# Designing a minibinder for a helix-turn-helix regulator

The target is a helix-turn-helix transcriptional regulator from Enterobacteriaceae.

Target sequence: MIVSDFMDEPELFALLGKKKTAVWRLRKDHGFPNPVLTYPSRYSRKAVMKWLEEGGVNRSNNLDICTIK

Starting binder: SVALRLLLERVENRYQREAARRILSEGESADSAVRVQAERARRSGELDPESPEEFRLMLIDELEMQRESIIENPSRESDEMIADIDRALRRLN

Here is the predicted structure of the unmutated complex.
């Protein structure tokens, strides 16, 4: 019931339907947030949900299209 | 050493951990350790880099994140762990 501020890797992978290498690519290529804690790797739930709200893998394309003059 | 053991425990993925261990503990070249562990990782499906270079970049990223974490949460072993990380990063770059 109470939602943690953090997501560990199993929860994150289930949410995204992706594994470690794919998430690493999202971090490097699509602005996905870095882990905020290690051992184990944990992500900010707020940051992950914000990334999804902003369009996920399409964030960069949407922002670029909207801001091109 | 204790610091090395503690550092390696922080690297959760067994293929990344073994690559780091070979580089730091056995003096294996970064190219050799990366190539061997990238292939093992790919076969296992646990960590599926498309190339040894992708595996190398992931390991660099992991070590950089651990370095930052250790700085933010210091311990008696922090200085030695950071020195080990920096040695591995020099070998990997």
């Amino acid at each position: 019931m109470i939602v943690s501020d953090f997501m560990d890797e199993p929860e994150l992978f289930a949410l995204l339907g992706k594994k470690k290498t794919a998430v690493w690519r999202l971090r490097k290529d699509h602005g996905f947030p870095n882990p905020v804690l290690t051992y184990p790797s944990r992500y900010s739930r707020k940051a992950v949900m914000k990334w999804l709200e902003e369009g996920g893998v399409n964030r960069s394309n949407n922002l670029d299209i909207c801001t091109i003059k | 050493s204790v610091a090395l053991r503690l550092l390696l425990e922080r690297v959760e993925n067994r293929y990344q951990r073994e690559a780091a261990r070979r580089i730091l503990s056995e003096g294996e070249s970064a190219d050799s350790a990366v190539r061997v562990q990238a292939e093992r990782a790919r076969r296992s499906g646990e960590l599926d880099p498309e190339s040894p270079e992708e595996f190398r970049l992931m390991l660099i990223d992991e070590l950089e994140m651990q370095r930052e974490s250790i700085i933010e949460n210091p311990s008696r072993e922090s200085d030695e762990m950071i020195a080990d990380i920096d040695r591995a990063l020099r070998r990997l770059n």

Every structure and binding outcome here is a computed prediction, not an experimental measurement.

## E12F/L47V/Q66R

Binder E12 rests on target P40, near the like charge of target E9. Binder L47 lies against target K20, and binder Q66 grazes target T38 and Y39. With these replacements, the modelled interface deteriorates sharply. The binder cannot be placed reliably, so no contacts explain why.

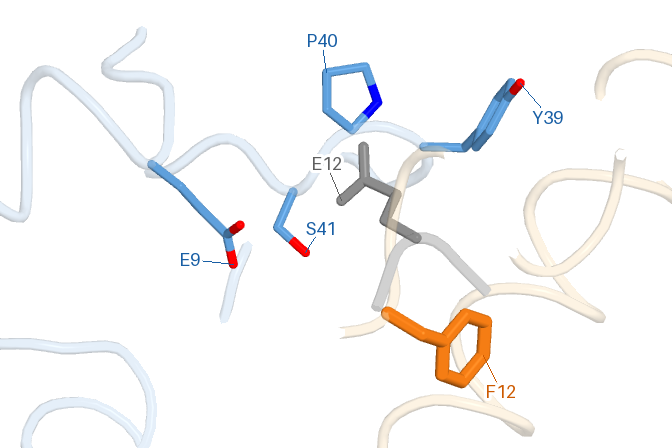
E12F, with the old side chain gray, the new one orange, and target E9, Y39, P40 and S41 blue. Throughout, dashed lines are the polar contacts of just the one model drawn; the text goes by what most predictions agree on, which may be fewer bonds.

## G45L/Q66I/E77Y

In the starting binder, loop residue G45 brushes target K19, Q66 grazes target T38 and Y39, and E77 has no lasting contact. By the model, this design is far less likely to bind. Its placement is uncertain; perhaps the loop needs glycine's backbone freedom.

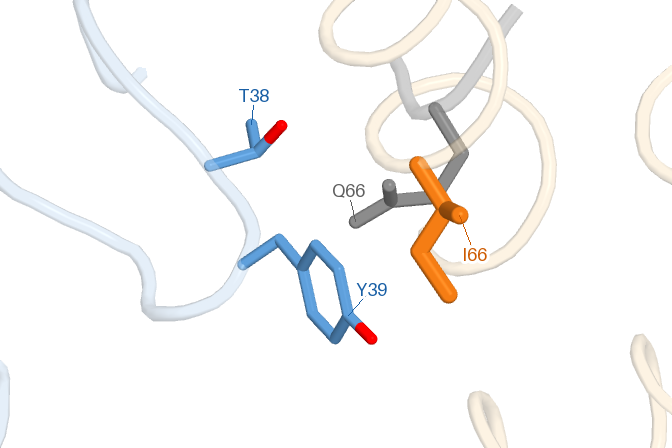
Q66I beside target T38 and Y39.

## L47H/E54L/S69A

Binder L47 meets target K20. On binder helix 4, E54 touches target W24 and forms a salt bridge with target R25, while S69 hydrogen-bonds to target T38. The modelled interface deteriorates badly, leaving no dependable arrangement. Losing the salt bridge is one plausible cause.

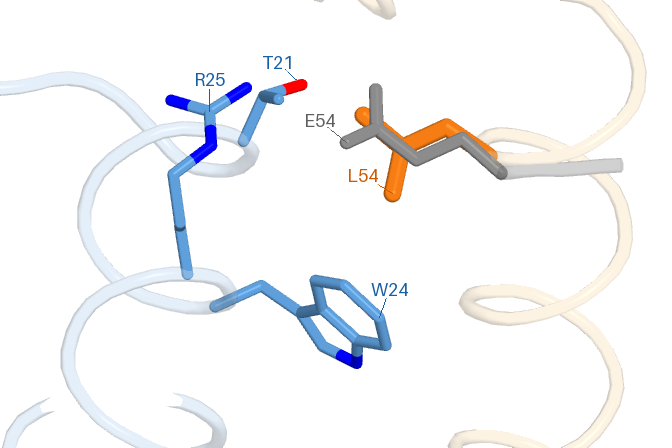
E54L with target T21, W24 and R25.

## E9D/L47S/L57F

The binder's E9 skims target Y39, and its L47 and L57 lean on target K20 and W24, respectively. Predicted binding becomes much less likely. No clear complex emerges, though serine may offer too little nonpolar surface, or phenylalanine may crowd the tryptophan.

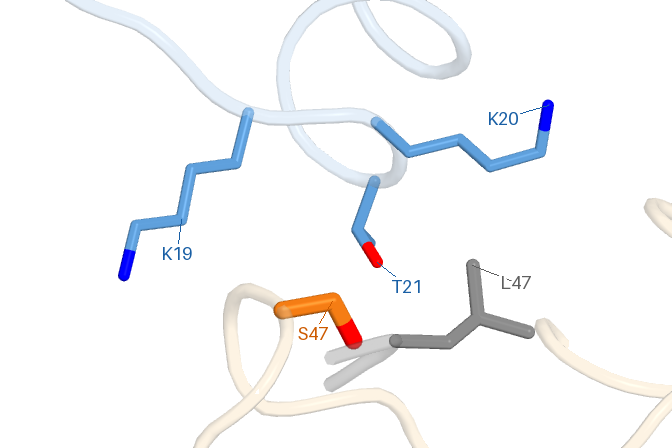
L47S near target K19, K20 and T21.

## E9R/L47F/D48E/M58Q

Besides binder E9 and L47, next to target Y39 and K20, this design replaces D48, hydrogen-bonded to target T21, and M58, which covers target T21 and W24. The modelled interface deteriorates steeply. Docking is unreliable, possibly because polar glutamine suits that patch less than methionine.

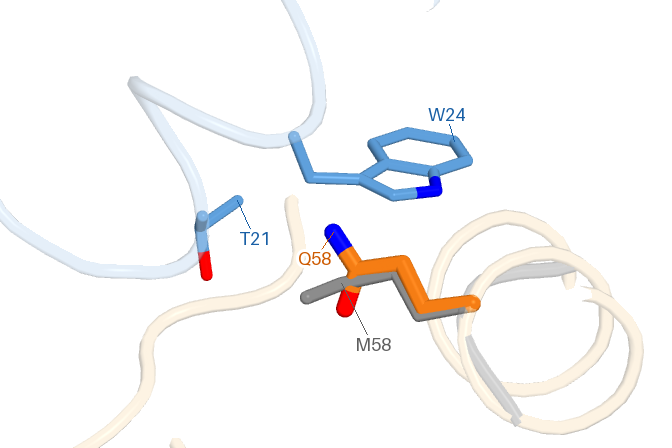
M58Q laid onto the earlier design's pose, with target T21 and W24.

## L6E/S25A

Neither L6 on binder helix 1 nor S25 on helix 2 touches the target consistently. The modelled interface improves, making this the best design so far, and both replacements carry forward. Neither new residue gains a steady partner, so the contacts do not explain the gain.

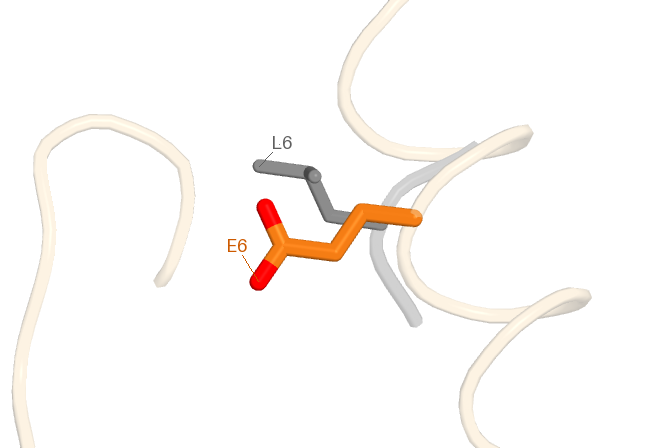
L6E, with no target residue close enough to draw.

## E6A/P49V/Q66I/D84F

Binder P49 lightly touches target T21, and binder Q66 skims target T38 and Y39; the binder's E6 and D84 have no regular partner. The model makes this design far less likely to bind. Binder E12 gains bonds to target K20 and S41, but I66 loses its slight contacts and S69 no longer nestles against target T38. That end of helix 4 may sit less well.

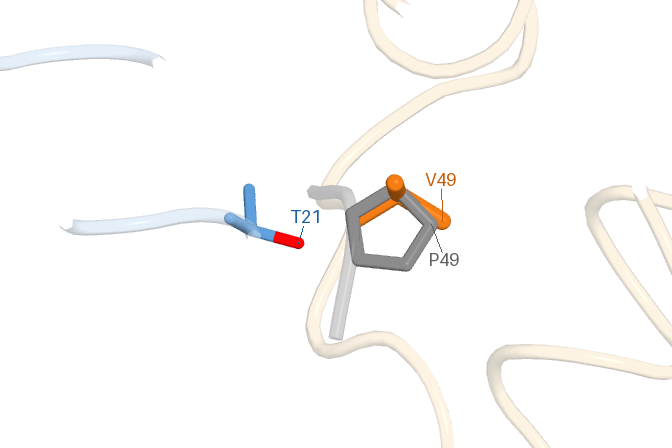
P49V next to target T21.

## Q37M/E50L/E54D

Binder E50 and E54 both pair with target R25, E54 also meets target W24, and binder Q37 makes no sustained contact. The modelled interface deteriorates. D54 keeps both partners, but L50 only grazes target T21 and R25, and binder D48 trades a hydrogen bond to target T21 for one to the target K19 backbone. The lost salt bridge may go uncompensated here.

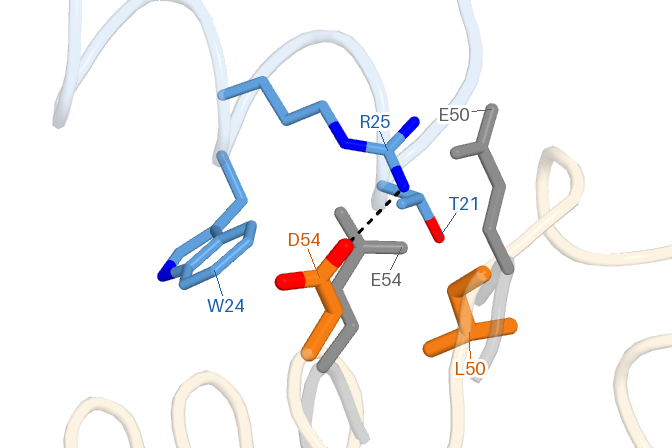
E54D and E50L with target T21, W24 and R25.

## E9H/L47F

Binder E9 sits at the edge of target Y39, and binder L47 rests on target K20. Binding is much less likely, by the model. Both new rings lie against those same partners, yet binder D48 loses its hydrogen bonds to target T21. The bulkier phenylalanine may displace its neighbour in the loop.

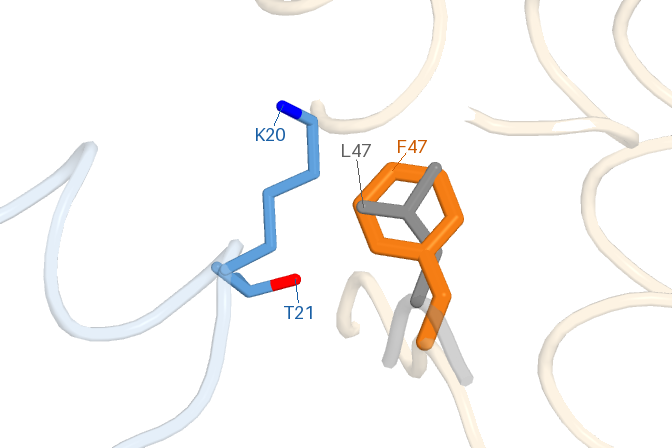
L47F beside target K20 and T21.

## E12S/Q16M/S69G

The binder's E12 contacts target P40, its Q16 just reaches target K20, and its S69 hydrogen-bonds to target T38. The modelled interface improves, and all three replacements join the best design so far.

M16 now lies against target K20, S12 and G69 make only glancing contacts, and the backbone of binder D48 gains a hydrogen bond to target R25. Methionine plausibly suits lysine's hydrocarbon stem, and removing an acid near target E9 may also help.

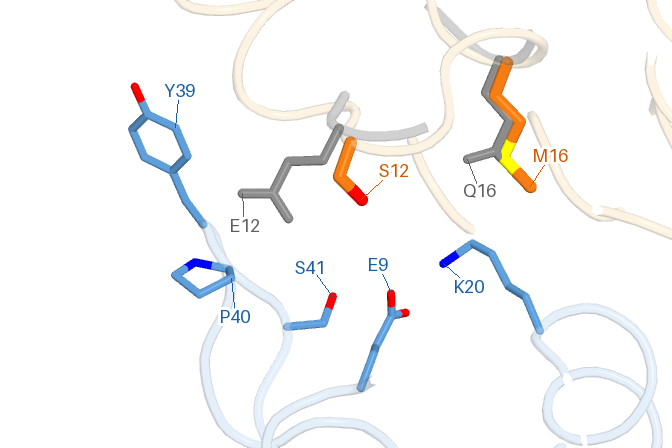
E12S and Q16M with target E9, K20, Y39, P40 and S41.

## M16Q/E77L

Binder M16 leans on target K20, while E77 on helix 5 has no steady partner. This design is less likely to bind, by the model. The restored glutamine hardly reaches the lysine, although binder M58 now contacts it. That fits a useful role for M16, but E77L could share the blame.

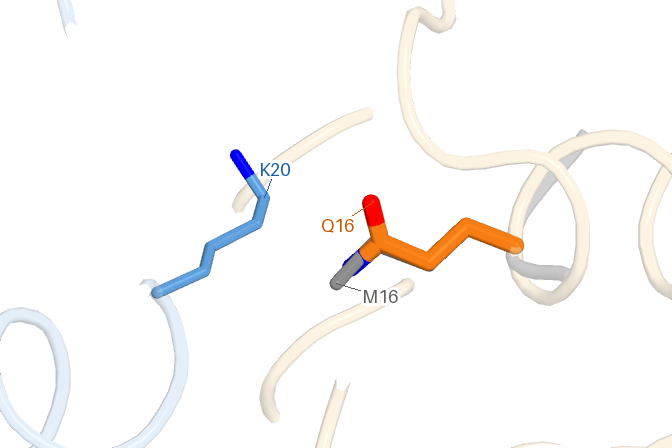
M16Q next to target K20.

## E6I/P49Q/E50Q/M58W

In the binder, E6 brushes target Y39, P49 skims target T21 and R25, E50 pairs with that arginine, and M58 covers target T21 and W24. The modelled interface deteriorates severely, and the binder's position becomes uncertain. Tryptophan may be too large at 58, and glutamine cannot keep the salt bridge.

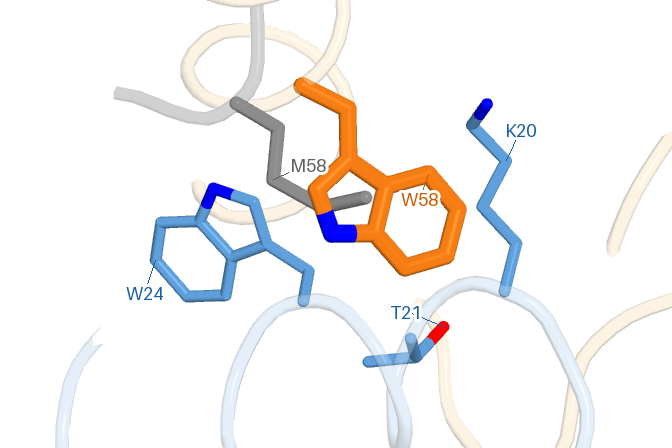
M58W with target K20, T21 and W24.

## D48E/E54D/R91L

The backbone of binder D48 hydrogen-bonds to target T21 and R25, binder E54 engages target W24 and R25, and binder R91 has no lasting contact. Predicted binding becomes far less likely. D54 retains its partners, but E48 keeps only the bond to target T21, and binder E50 fits less closely against target R25. A looser hold on the arginine may be responsible.

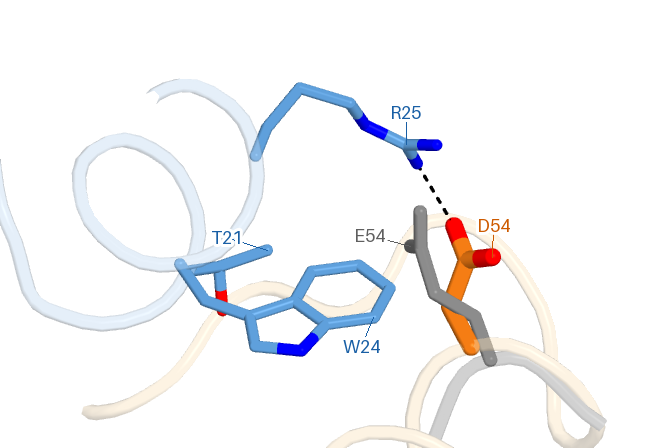
E54D near target T21, W24 and R25.

## D48E/E50L/E54D/R76P

Again binder D48 bonds to target T21 and R25, and binder E50 and E54 pair with the arginine; R76, in a binder loop, has no regular partner. The modelled interface improves, and the best design so far takes all four replacements.

E48 now lies along target K19, T21 and A22 and hydrogen-bonds to their backbone. L50 rests on target T21, D54 keeps its salt bridge, and binder P49 bonds through its backbone to target R25. Binder E6 also settles against target Y39.

The longer glutamate probably caps the start of a target helix, where exposed backbone NH groups welcome a carboxylate. D48E and E50L each appeared in poorer designs, so they may need one another, though R76P could contribute too.

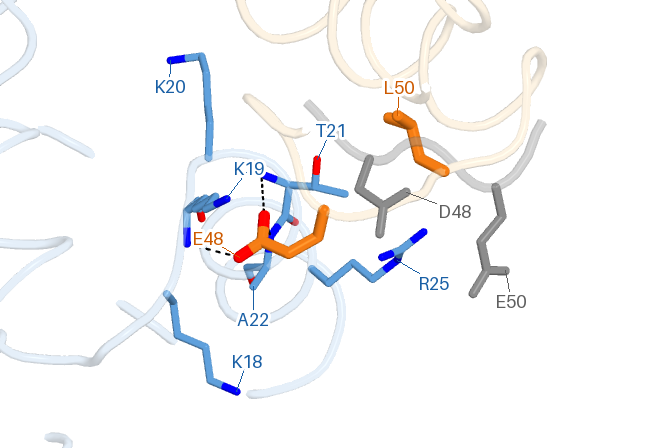
D48E and E50L with target K18 through A22 and R25.

## E6D/L47G

Binder E6 lies against target Y39, and binder L47 against target K20. By the model, binding is less likely. D6 hydrogen-bonds to the tyrosine, but G47 leaves the lysine, and binder G45 and E48 lose their bonds to target K19, although E48 gains a salt bridge to target R25. Leucine may be what holds this loop in register.

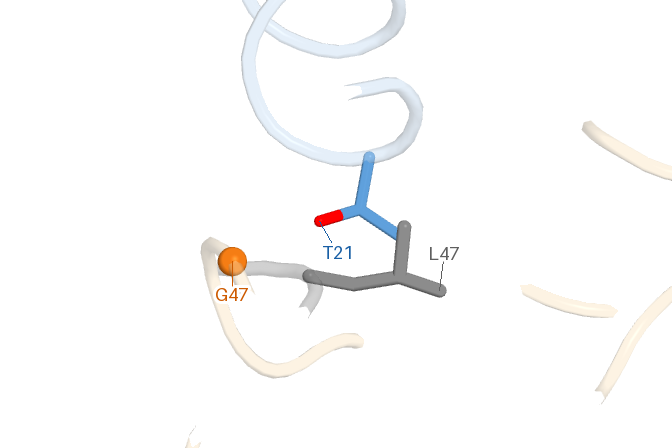
L47G near target T21, with the old binder laid onto the new pose.

## P49V/D54E/L57A/Q66I

Binder P49 and D54 hold target R25, binder D54 and L57 touch target W24, and binder Q66 grazes target T38 and Y39. The modelled interface deteriorates greatly, with no trustworthy placement. Alanine may leave the tryptophan poorly covered, and losing proline may loosen the loop.

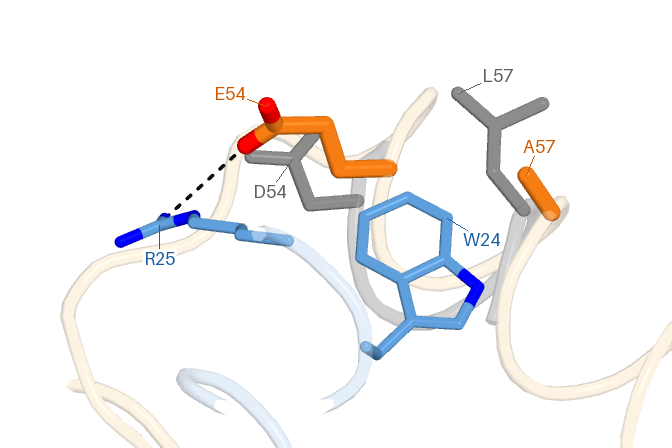
D54E and L57A beside target W24 and R25.

## E6A/M16L/E48D/I71E

The binder's E6 meets target Y39, its M16 meets target K20, and its E48 grips the target backbone around T21; its I71 makes no sustained contact. The model finds this design much less likely to bind and cannot settle on a complex. Aspartate may be too short to cap the helix.

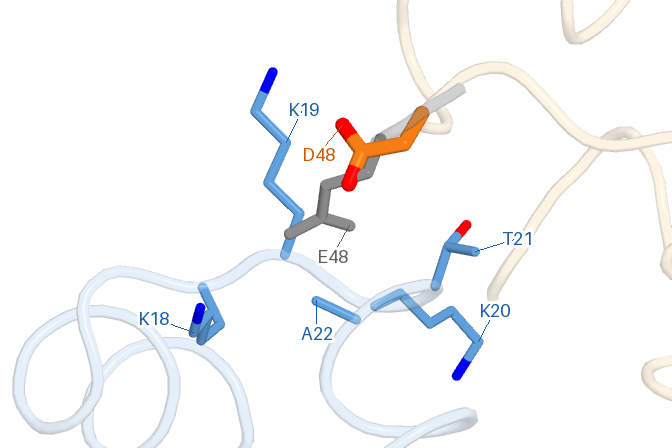
E48D with target K18 through A22.

## The best design: L6E/E12S/Q16M/S25A/D48E/E50L/E54D/S69G/R76P

The best design overall is the one completed by D48E/E50L/E54D/R76P. Its interface is confidently modelled, and it is predicted to be far more likely to bind than the starting binder.

Final sequence: SVALRELLERVSNRYMREAARRILAEGESADSAVRVQAERARRSGELEPLSPEDFRLMLIDELEMQREGIIENPSPESDEMIADIDRALRRLN

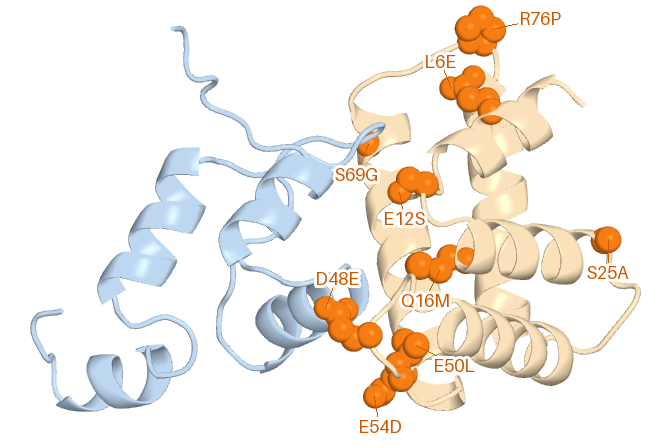
The final complex, with the target pale blue, the binder pale orange, and side chains that differ from the start as orange spheres.

## What this target wants from a binder

The predictions favor a binder helix that brings nonpolar L57 and M58 against target W24, and M65 against target R27 and P35. Acids at binder 54, 61 and 62 pair with target R25, R27 and K20, respectively. On binder helix 1, the long polar side chains of E6, E9 and R10 gather around target Y39.

They also favor a binder loop with G45 bonded to target K19, P49 to target R25, and glutamate at 48 reaching the backbone around target T21, accompanied by leucine at 50. Binder L47 and M16 supply nonpolar surface for target K20.

The model argues against replacing binder G45, L47, P49, L57, M58 or Q66, or removing the acid at 54. Every design that does so fares worse, although each carries other replacements, so no single cause is isolated.